Biochemist: One residue stands out at this site: an aspartate in an exposed-looking loop, with a glycine before it and an alanine and a proline after it. The target is a bacteriophage lambda head decoration protein D from Vibrio, and the binder is an antibody Fv.
Target sequence: MSIFSKRTEFKLASVVATNKLNQTRNIGIKSGVTGLKRGLVVIIKSTGIEPWDGTAAGKLAITIQALQEGHTSIPCLVTGGYLATQVSVGDAPINEAQKLALMASILFEGQ
Starting heavy-chain and light-chain sequences: VH: EVQLVQSGAEVKKPGESLKISCKGSGYTYTGLYMHWVRQAPGQRLEWMGSIFVYTGKPAYNQKFKDRFVFSLDTSVSTAYLQISSLKAEDTAVYYCARFRAFDHSYWGQGTTVTVSS VL: DIQMTQSPSSVSASVGDRVTITCSASQGIDSYVNWYQQKPGKAPKLLIYHASNLESGVPSRFSGSGSGTDFTLTISSLQPEDFATYYCQYVDGNFRTFGGGTKLEIK

Structure prediction before any mutation:
Amino acid sequence: MSIFSKRTEFKLASVVATNKLNQTRNIGIKSGVTGLKRGLVVIIKSTGIEPWDGTAAGKLAITIQALQEGHTSIPCLVTGGYLATQVSVGDAPINEAQKLALMASILFEGQ
Amino acid sequence: EVQLVQSGAEVKKPGESLKISCKGSGYTYTGLYMHWVRQAPGQRLEWMGSIFVYTGKPAYNQKFKDRFVFSLDTSVSTAYLQISSLKAEDTAVYYCARFRAFDHSYWGQGTTVTVSS
Amino acid sequence: DIQMTQSPSSVSASVGDRVTITCSASQGIDSYVNWYQQKPGKAPKLLIYHASNLESGVPSRFSGSGSGTDFTLTISSLQPEDFATYYCQYVDGNFRTFGGGTKLEIK
């Protein structure tokens, strides 16, 4: 039986808005990190990426797909536009203060 | 299937301490925080706070910043709620929960705590 | 701090009735308001997320609406299994604020 058919990921088609500044990169995942889903804000550390807690300072990125089994890196939007309705911070939709924080990482709400 | 299994009911006297466990199991993505919710008999649900599973950093509702401590043991996928200096008003059901940003929520079965002389 | 006020605190209704439960915020909020059903001795069950989206597996007789300060849960035709307590929940980042609950009882 495949548990993966349960709704553990976004149902939505895309996280990325159209923008000339869009850059994506595969980034290594910090050891022990699980549960990375599409549209999650992550923070880049020397040890790899981990989910962003909504307050820590540093370079932020947004996952553009869910972490696949056996993979140690994940594609992320590192600069450019994102669709706010597709983006989460922790266990909640991104809020206005967090959108402002993302701008320091050259990530901005698009349409 | 995501499951959160909590430790069993507790009967305690005022002044004692207790530690409720919440063991997570299941699949892929269950949320990034363990949340704790209290429900006193006949009362509303009260969000107590949460703990970030990747750093262990807790955040408390101001009402619950004293005597309540959240912690994790990631090696066994278990979160803990410790309550010290128990009072009669701590009598409640305590739930652990994992929330997703948009849909789904996953709740433990609840741990009934009774504090009486 | 945002307060969520539910009304009514209780309602008595018959199978087949249409019931509307409201949740009012103390000031304007975005629409990240969820609705939960809780039966005695059980953990809450998510019904509606983001004001109006039906959770998977929840019967279509449940619906939600609202924005700004006022949010509603509607049950279009009560069934025997719908007698429970209903809670709204406001979500702001990691913080969660529950309403006071509405107990739906059989008439």
That aspartate is D91 of the target, and numbering simply runs sequentially along each chain. What are we relying on here?

Structural biologist: On modelling alone. Both the structures and the effects come from a structure prediction model, and nobody has measured binding.

Biochemist: Then begin with heavy-chain Y33→H in CDR-H1 plus light-chain N94→Y in CDR-L3.

Structural biologist: Predicted affinity is about unchanged, so the parent sequence stays as it is. Y33 hydrogen-bonds to the backbone of target D53 and lies against G90 and D91; H33 keeps only the D91 packing. At light-chain 94, either residue makes only marginal contact. The whole pose shifts, and light-chain R96 gains a salt bridge with D91, so gains elsewhere may offset what the smaller histidine loses.

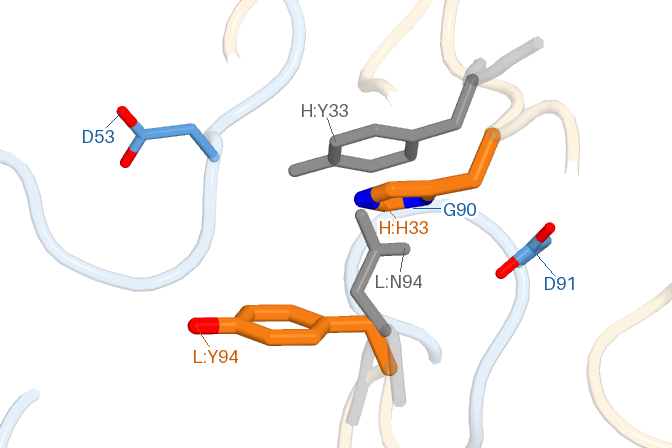
Heavy-chain Y33→H and light-chain N94→Y near target D53, G90 and D91, with the old side chains in gray, the new ones in orange and the target residues in blue. Each close-up shows one of several predicted models, with close polar atoms joined by dashes; the description keeps to bonds found in a majority of the models.

Biochemist: Next, heavy-chain Y27→S in CDR-H1 plus light-chain R96→K in CDR-L3?

Structural biologist: This design is predicted to impair binding, and neither mutation is kept. Y27 has no stable contact with the target, while the side chain of R96 hydrogen-bonds to the backbone of D91. In the new design the model cannot place either residue reliably. Lysine keeps the positive charge, so charge alone doesn't explain the drop, and the two mutations can't be separated.

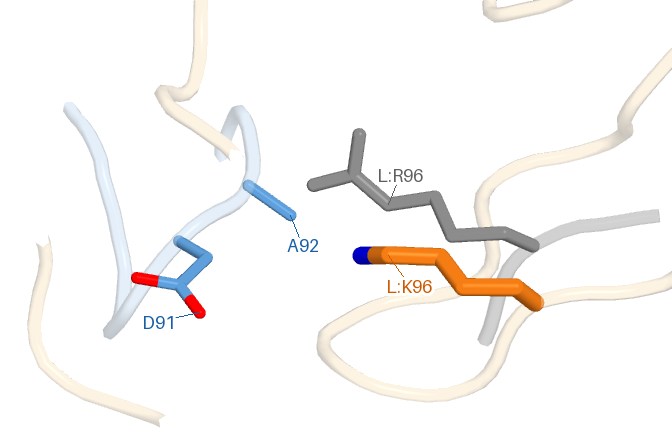
Light-chain R96→K beside target D91 and A92.

Biochemist: What about two neighbours in CDR-H2, heavy-chain Y54→N plus T55→R?

Structural biologist: Little change is expected in affinity, and the parent sequence is retained. Y54 packs against V33 and P51 and hydrogen-bonds to the backbone of T34. N54 gives up P51 but keeps the other two contacts and adds a hydrogen bond to T34 itself. R55 puts a positive charge near target K30, which is also positive. That repulsion may cancel any benefit from the added hydrogen bond.

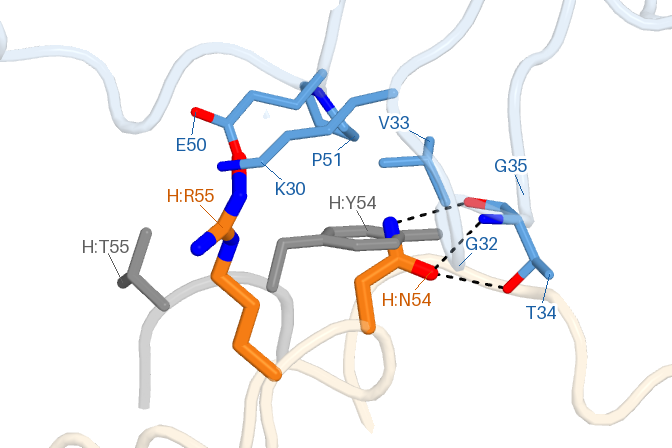
Heavy-chain Y54→N and T55→R near target K30, G32, V33, T34, G35, E50 and P51.

Biochemist: Now heavy-chain R100→E in CDR-H3 plus light-chain D92→Y in CDR-L3.

Structural biologist: Together they are predicted to boost binding strongly, and both enter the parent sequence. R100 has only a slight contact with D91, whereas E100 forms a salt bridge with target K37. Light-chain D92 hydrogen-bonds to N95; Y92 packs on it instead. Light-chain R96 also gains a salt bridge with D91, though the backbones of heavy-chain L32 and Y33 lose their hydrogen bonds to that residue. A negative side chain facing K37 is a plausible contributor, but the pair was changed together.

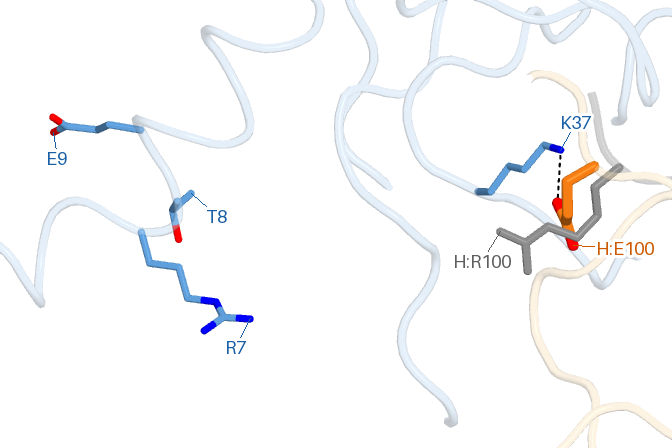
Heavy-chain R100→E near target R7, T8, E9 and K37.

Biochemist: Suppose heavy-chain Y33→N is paired with E100→T.

Structural biologist: Predicted affinity is much lower, so the parent sequence keeps Y33 and E100. There, Y33 packs on G90 and D91, and E100 holds its salt bridge with K37. Neither replacement is confidently placed. Threonine has no charge to offer K37, which may account for part of the loss, but this design doesn't show how much belongs to N33.

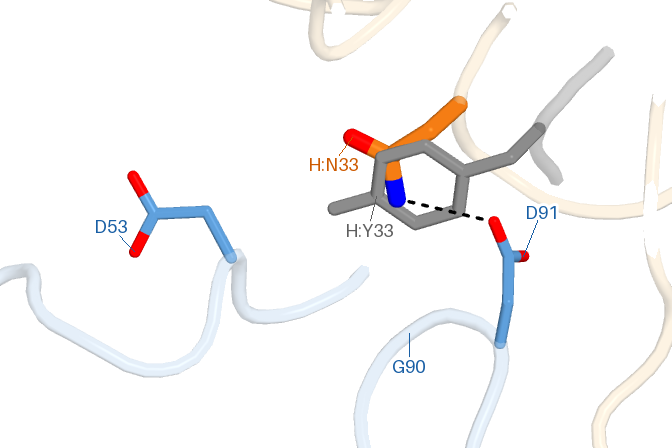
Heavy-chain Y33→N near target D53, G90 and D91.

Biochemist: And heavy-chain Y29→W in CDR-H1 plus A101→Y in CDR-H3?

Structural biologist: The pair is expected to reduce affinity sharply and is dropped. Y29 only grazes G35, while A101 sits against A92. Both new residues lose a reliable position in the model. Each is bulkier than the one it replaces, so crowding is possible, but the contacts can't confirm it.

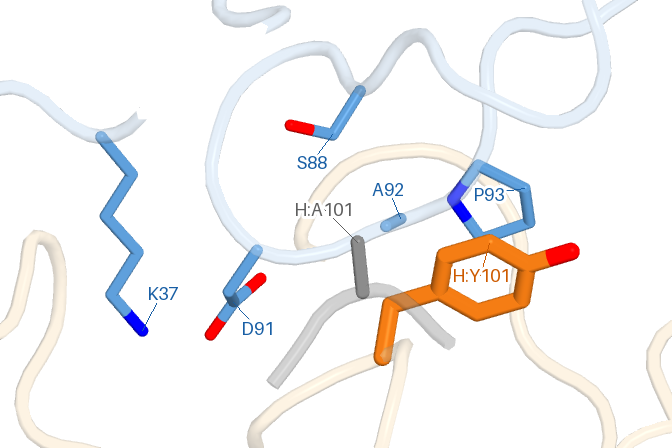
Heavy-chain A101→Y near target K37, S88, D91, A92 and P93.

Biochemist: In CDR-L3, try light-chain V91→I plus N94→T.

Structural biologist: Binding is predicted to stay level, and the parent sequence is unchanged. I91 packs on A92 just as V91 does, and T94 touches D91 as lightly as N94. Isoleucine is nonpolar like valine and only slightly larger, which fits the flat result.

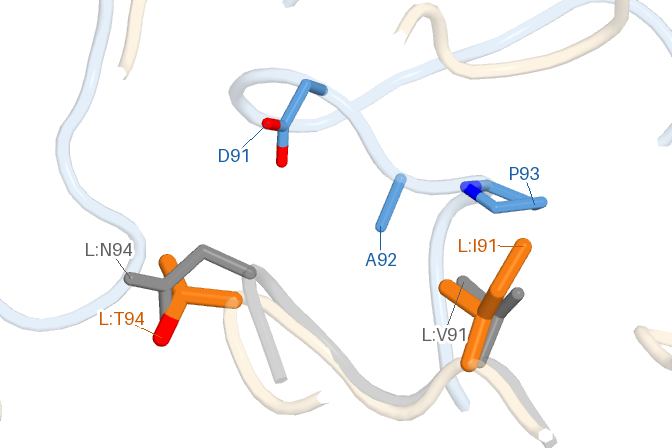
Light-chain V91→I and N94→T near target D91, A92 and P93.

Biochemist: Heavy-chain Y54→H plus light-chain N94→Y?

Structural biologist: No real shift in predicted affinity, and neither is adopted. Y54 now hydrogen-bonds to K30 and packs on V33 and E50. H54 packs on V33, T34 and P51 and hydrogen-bonds to the backbone of T34. Histidine is also a polar ring, so one set of contacts may simply stand in for the other. Light-chain Y94 still has only a faint contact with D91.

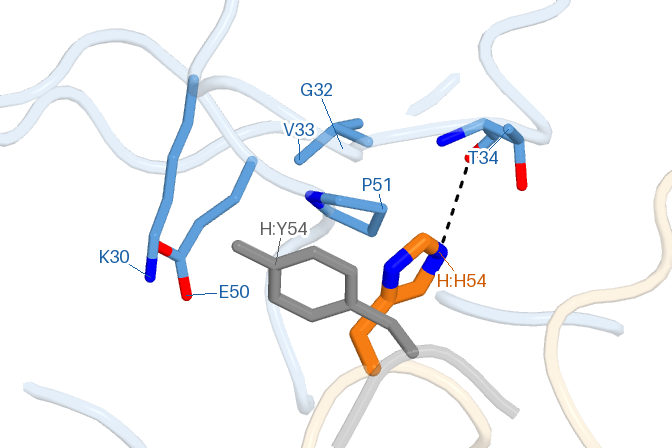
Heavy-chain Y54→H near target K30, G32, V33, T34, E50 and P51.

Biochemist: Back to CDR-H1, with heavy-chain Y29→S plus L32→G.

Structural biologist: This design is predicted to improve binding, and both mutations join the parent sequence. S29 packs on G35 and hydrogen-bonds to its backbone, where Y29 had only grazed it. Neighbouring T30 gains hydrogen bonds to T34. The price is L32's packing on L40, P51 and G90, of which G32 keeps just a light touch on G90. Small, polar serine seems to suit the G35 stretch, though the effect of L32→G isn't isolated.

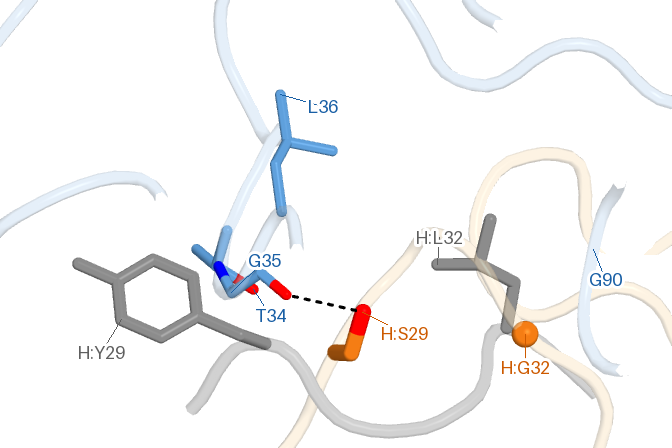
Heavy-chain Y29→S and L32→G near target T34, G35, L36 and G90, with the old binder laid onto the new pose.

Biochemist: How does heavy-chain F102→H in CDR-H3 fare with light-chain S31→K in CDR-L1?

Structural biologist: Predicted affinity drops steeply, and the parent sequence keeps F102 and S31. F102 spreads over T85, Q86, V87, S88 and P93; H102 holds on to only T85 and P93. Histidine is smaller and more polar, which fits the shrunken contact. Light-chain position 31 has no steady contact either way, but its new charge can't be ruled out as a factor.

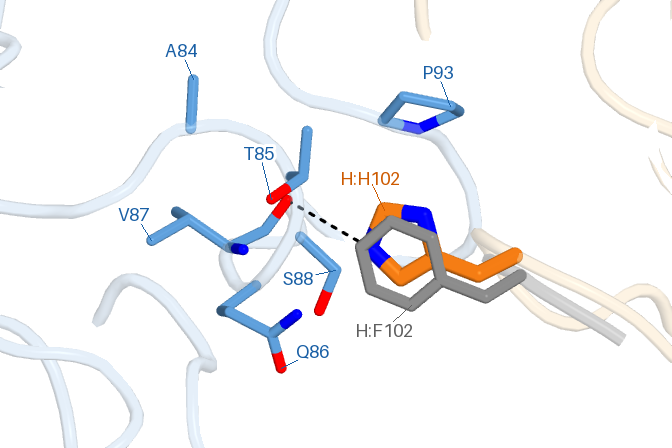
Heavy-chain F102→H near target A84, T85, Q86, V87, S88 and P93.

Biochemist: Heavy-chain Y33→N again, this time with D103→G in CDR-H3?

Structural biologist: Here the pair is expected to enhance affinity, and both mutations are carried forward. Y33 only packs on D91, while N33 packs there and hydrogen-bonds to D91 through both its backbone and its side chain. Position 103 has no steady contact before or after. A small polar side chain plausibly suits D91. The earlier design with N33 also lacked E100 and had a different CDR-H1, so the two results don't conflict.

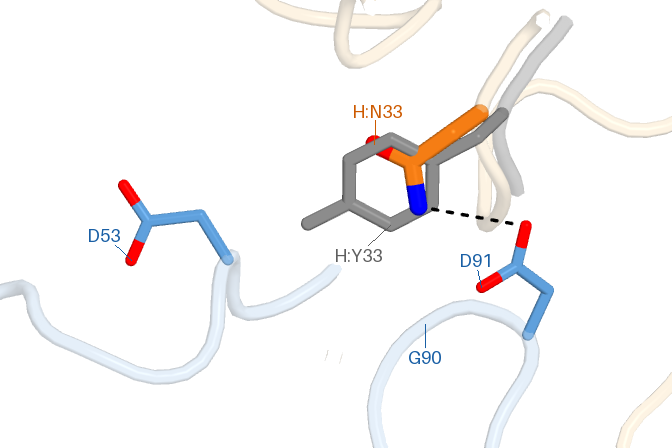
Heavy-chain Y33→N near target D53, G90 and D91.

Biochemist: What if heavy-chain S29→L and T30→K come together?

Structural biologist: They are predicted to diminish binding severely, so S29 and T30 remain. S29 loses its packing on G35 and its hydrogen bond to the G35 backbone, and L29 finds no steady contact. T30 gives up its hydrogen bonds to T34, leaving K30 of the heavy chain with a slight touch. Leucine's side chain cannot hydrogen-bond, which likely matters, but the shares of the two mutations are unknown.

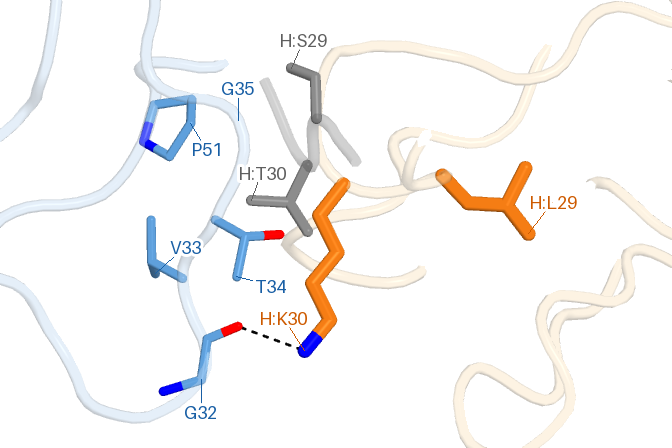
Heavy-chain S29→L and T30→K near target G32, V33, T34, G35 and P51.

Biochemist: In CDR-H3, heavy-chain F99→Y plus A101→E?

Structural biologist: A large loss of predicted affinity, and neither is kept. Y99 packs on D91, which F99 scarcely reaches. A101 packs on A92 and P93; E101 trades P93 for S88 and D91. Light-chain Y32 also loses its hydrogen bond to the backbone of I94. Glutamate, like the tyrosine tried earlier at 101, is larger than alanine, so limited space there is a reasonable guess.

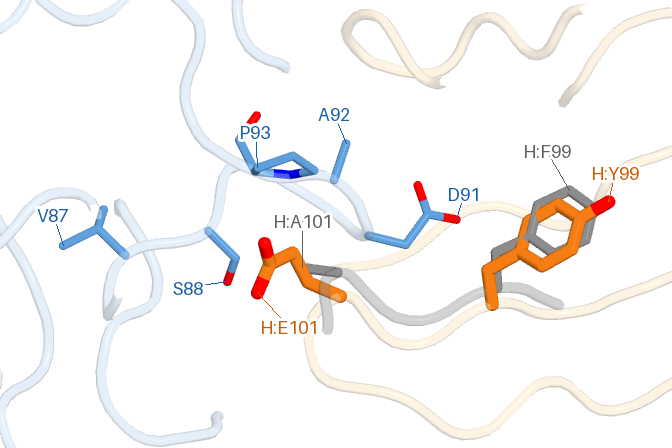
Heavy-chain F99→Y and A101→E near target V87, S88, D91, A92 and P93.

Biochemist: Then heavy-chain Y54→Q with F99→Y?

Structural biologist: Binding is predicted to hold steady, and the parent sequence stands. Y54 hydrogen-bonds to the backbone of S31 and packs on G32, V33, E50 and P51. Q54 keeps only E50 and P51, while Y99 again packs on D91. That gain may offset the loss. Y99 is tolerated here, which shifts suspicion in the previous design towards E101.

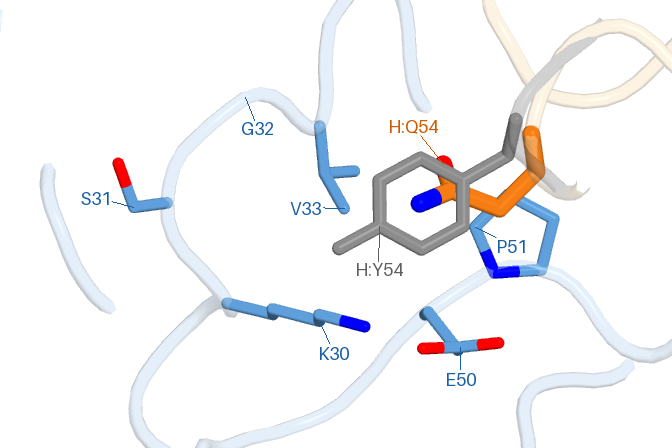
Heavy-chain Y54→Q near target K30, S31, G32, V33, E50 and P51.

Biochemist: And heavy-chain F99→Y with light-chain R96→W?

Structural biologist: This design is predicted to impair binding badly and is not adopted. R96 makes both a salt bridge with D91 and a hydrogen bond to its backbone; W96 has no steady contact. Tryptophan carries no charge to pair with D91, a likely reason, particularly as Y99 was tolerated beside Q54.

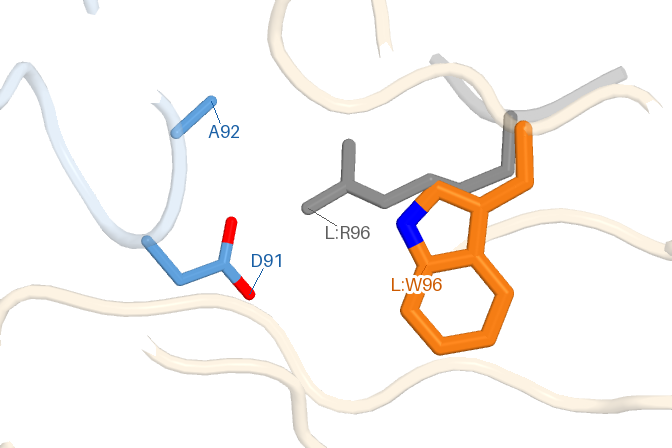
Light-chain R96→W beside target D91 and A92.

Biochemist: So which sequence comes out best?

Structural biologist: The parent sequence as it now stands, with heavy-chain Y29→S, L32→G, Y33→N, R100→E and D103→G plus light-chain D92→Y. Its predicted affinity is far higher than the starting design's, and its interface is modelled with confidence.
Best design, heavy and light chains: VH: EVQLVQSGAEVKKPGESLKISCKGSGYTSTGGNMHWVRQAPGQRLEWMGSIFVYTGKPAYNQKFKDRFVFSLDTSVSTAYLQISSLKAEDTAVYYCARFEAFGHSYWGQGTTVTVSS VL: DIQMTQSPSSVSASVGDRVTITCSASQGIDSYVNWYQQKPGKAPKLLIYHASNLESGVPSRFSGSGSGTDFTLTISSLQPEDFATYYCQYVYGNFRTFGGGTKLEIK

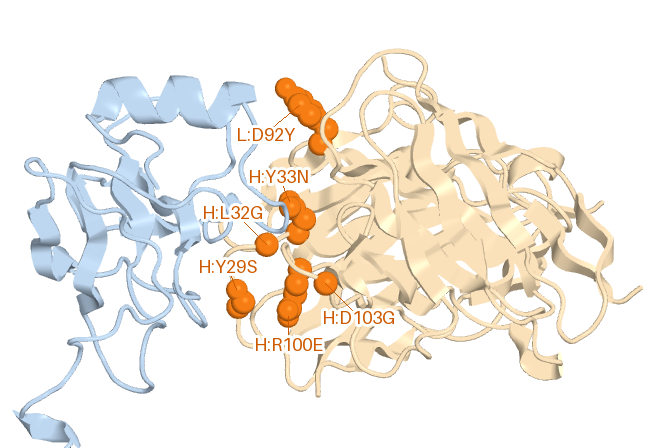
The whole final complex, with the target in pale blue, the binder in pale orange and the side chains that differ from the start as orange spheres.

Biochemist: What does this target want from a binder?

Structural biologist: The predictions favor matched charge first: an acidic residue at heavy-chain 100 for K37, and arginine at light-chain 96 for D91. Lysine and tryptophan at 96 both fared worse, though each came with another mutation. Heavy-chain 102 should stay a broad aromatic, F102, over T85, Q86, V87 and P93, while 101 should stay small against A92 and P93.

In CDR-H1, small polar S29 and T30 suit T34 and G35; avoid tryptophan or leucine at 29. N33 suits D91 in the final setting, but its benefit was never separated from that of G103. Heavy-chain 54 is forgiving, since asparagine, histidine and glutamine all held level, and light-chain 91 and 94 also tolerated the changes tried. What G32 and light-chain Y92 contribute individually remains open.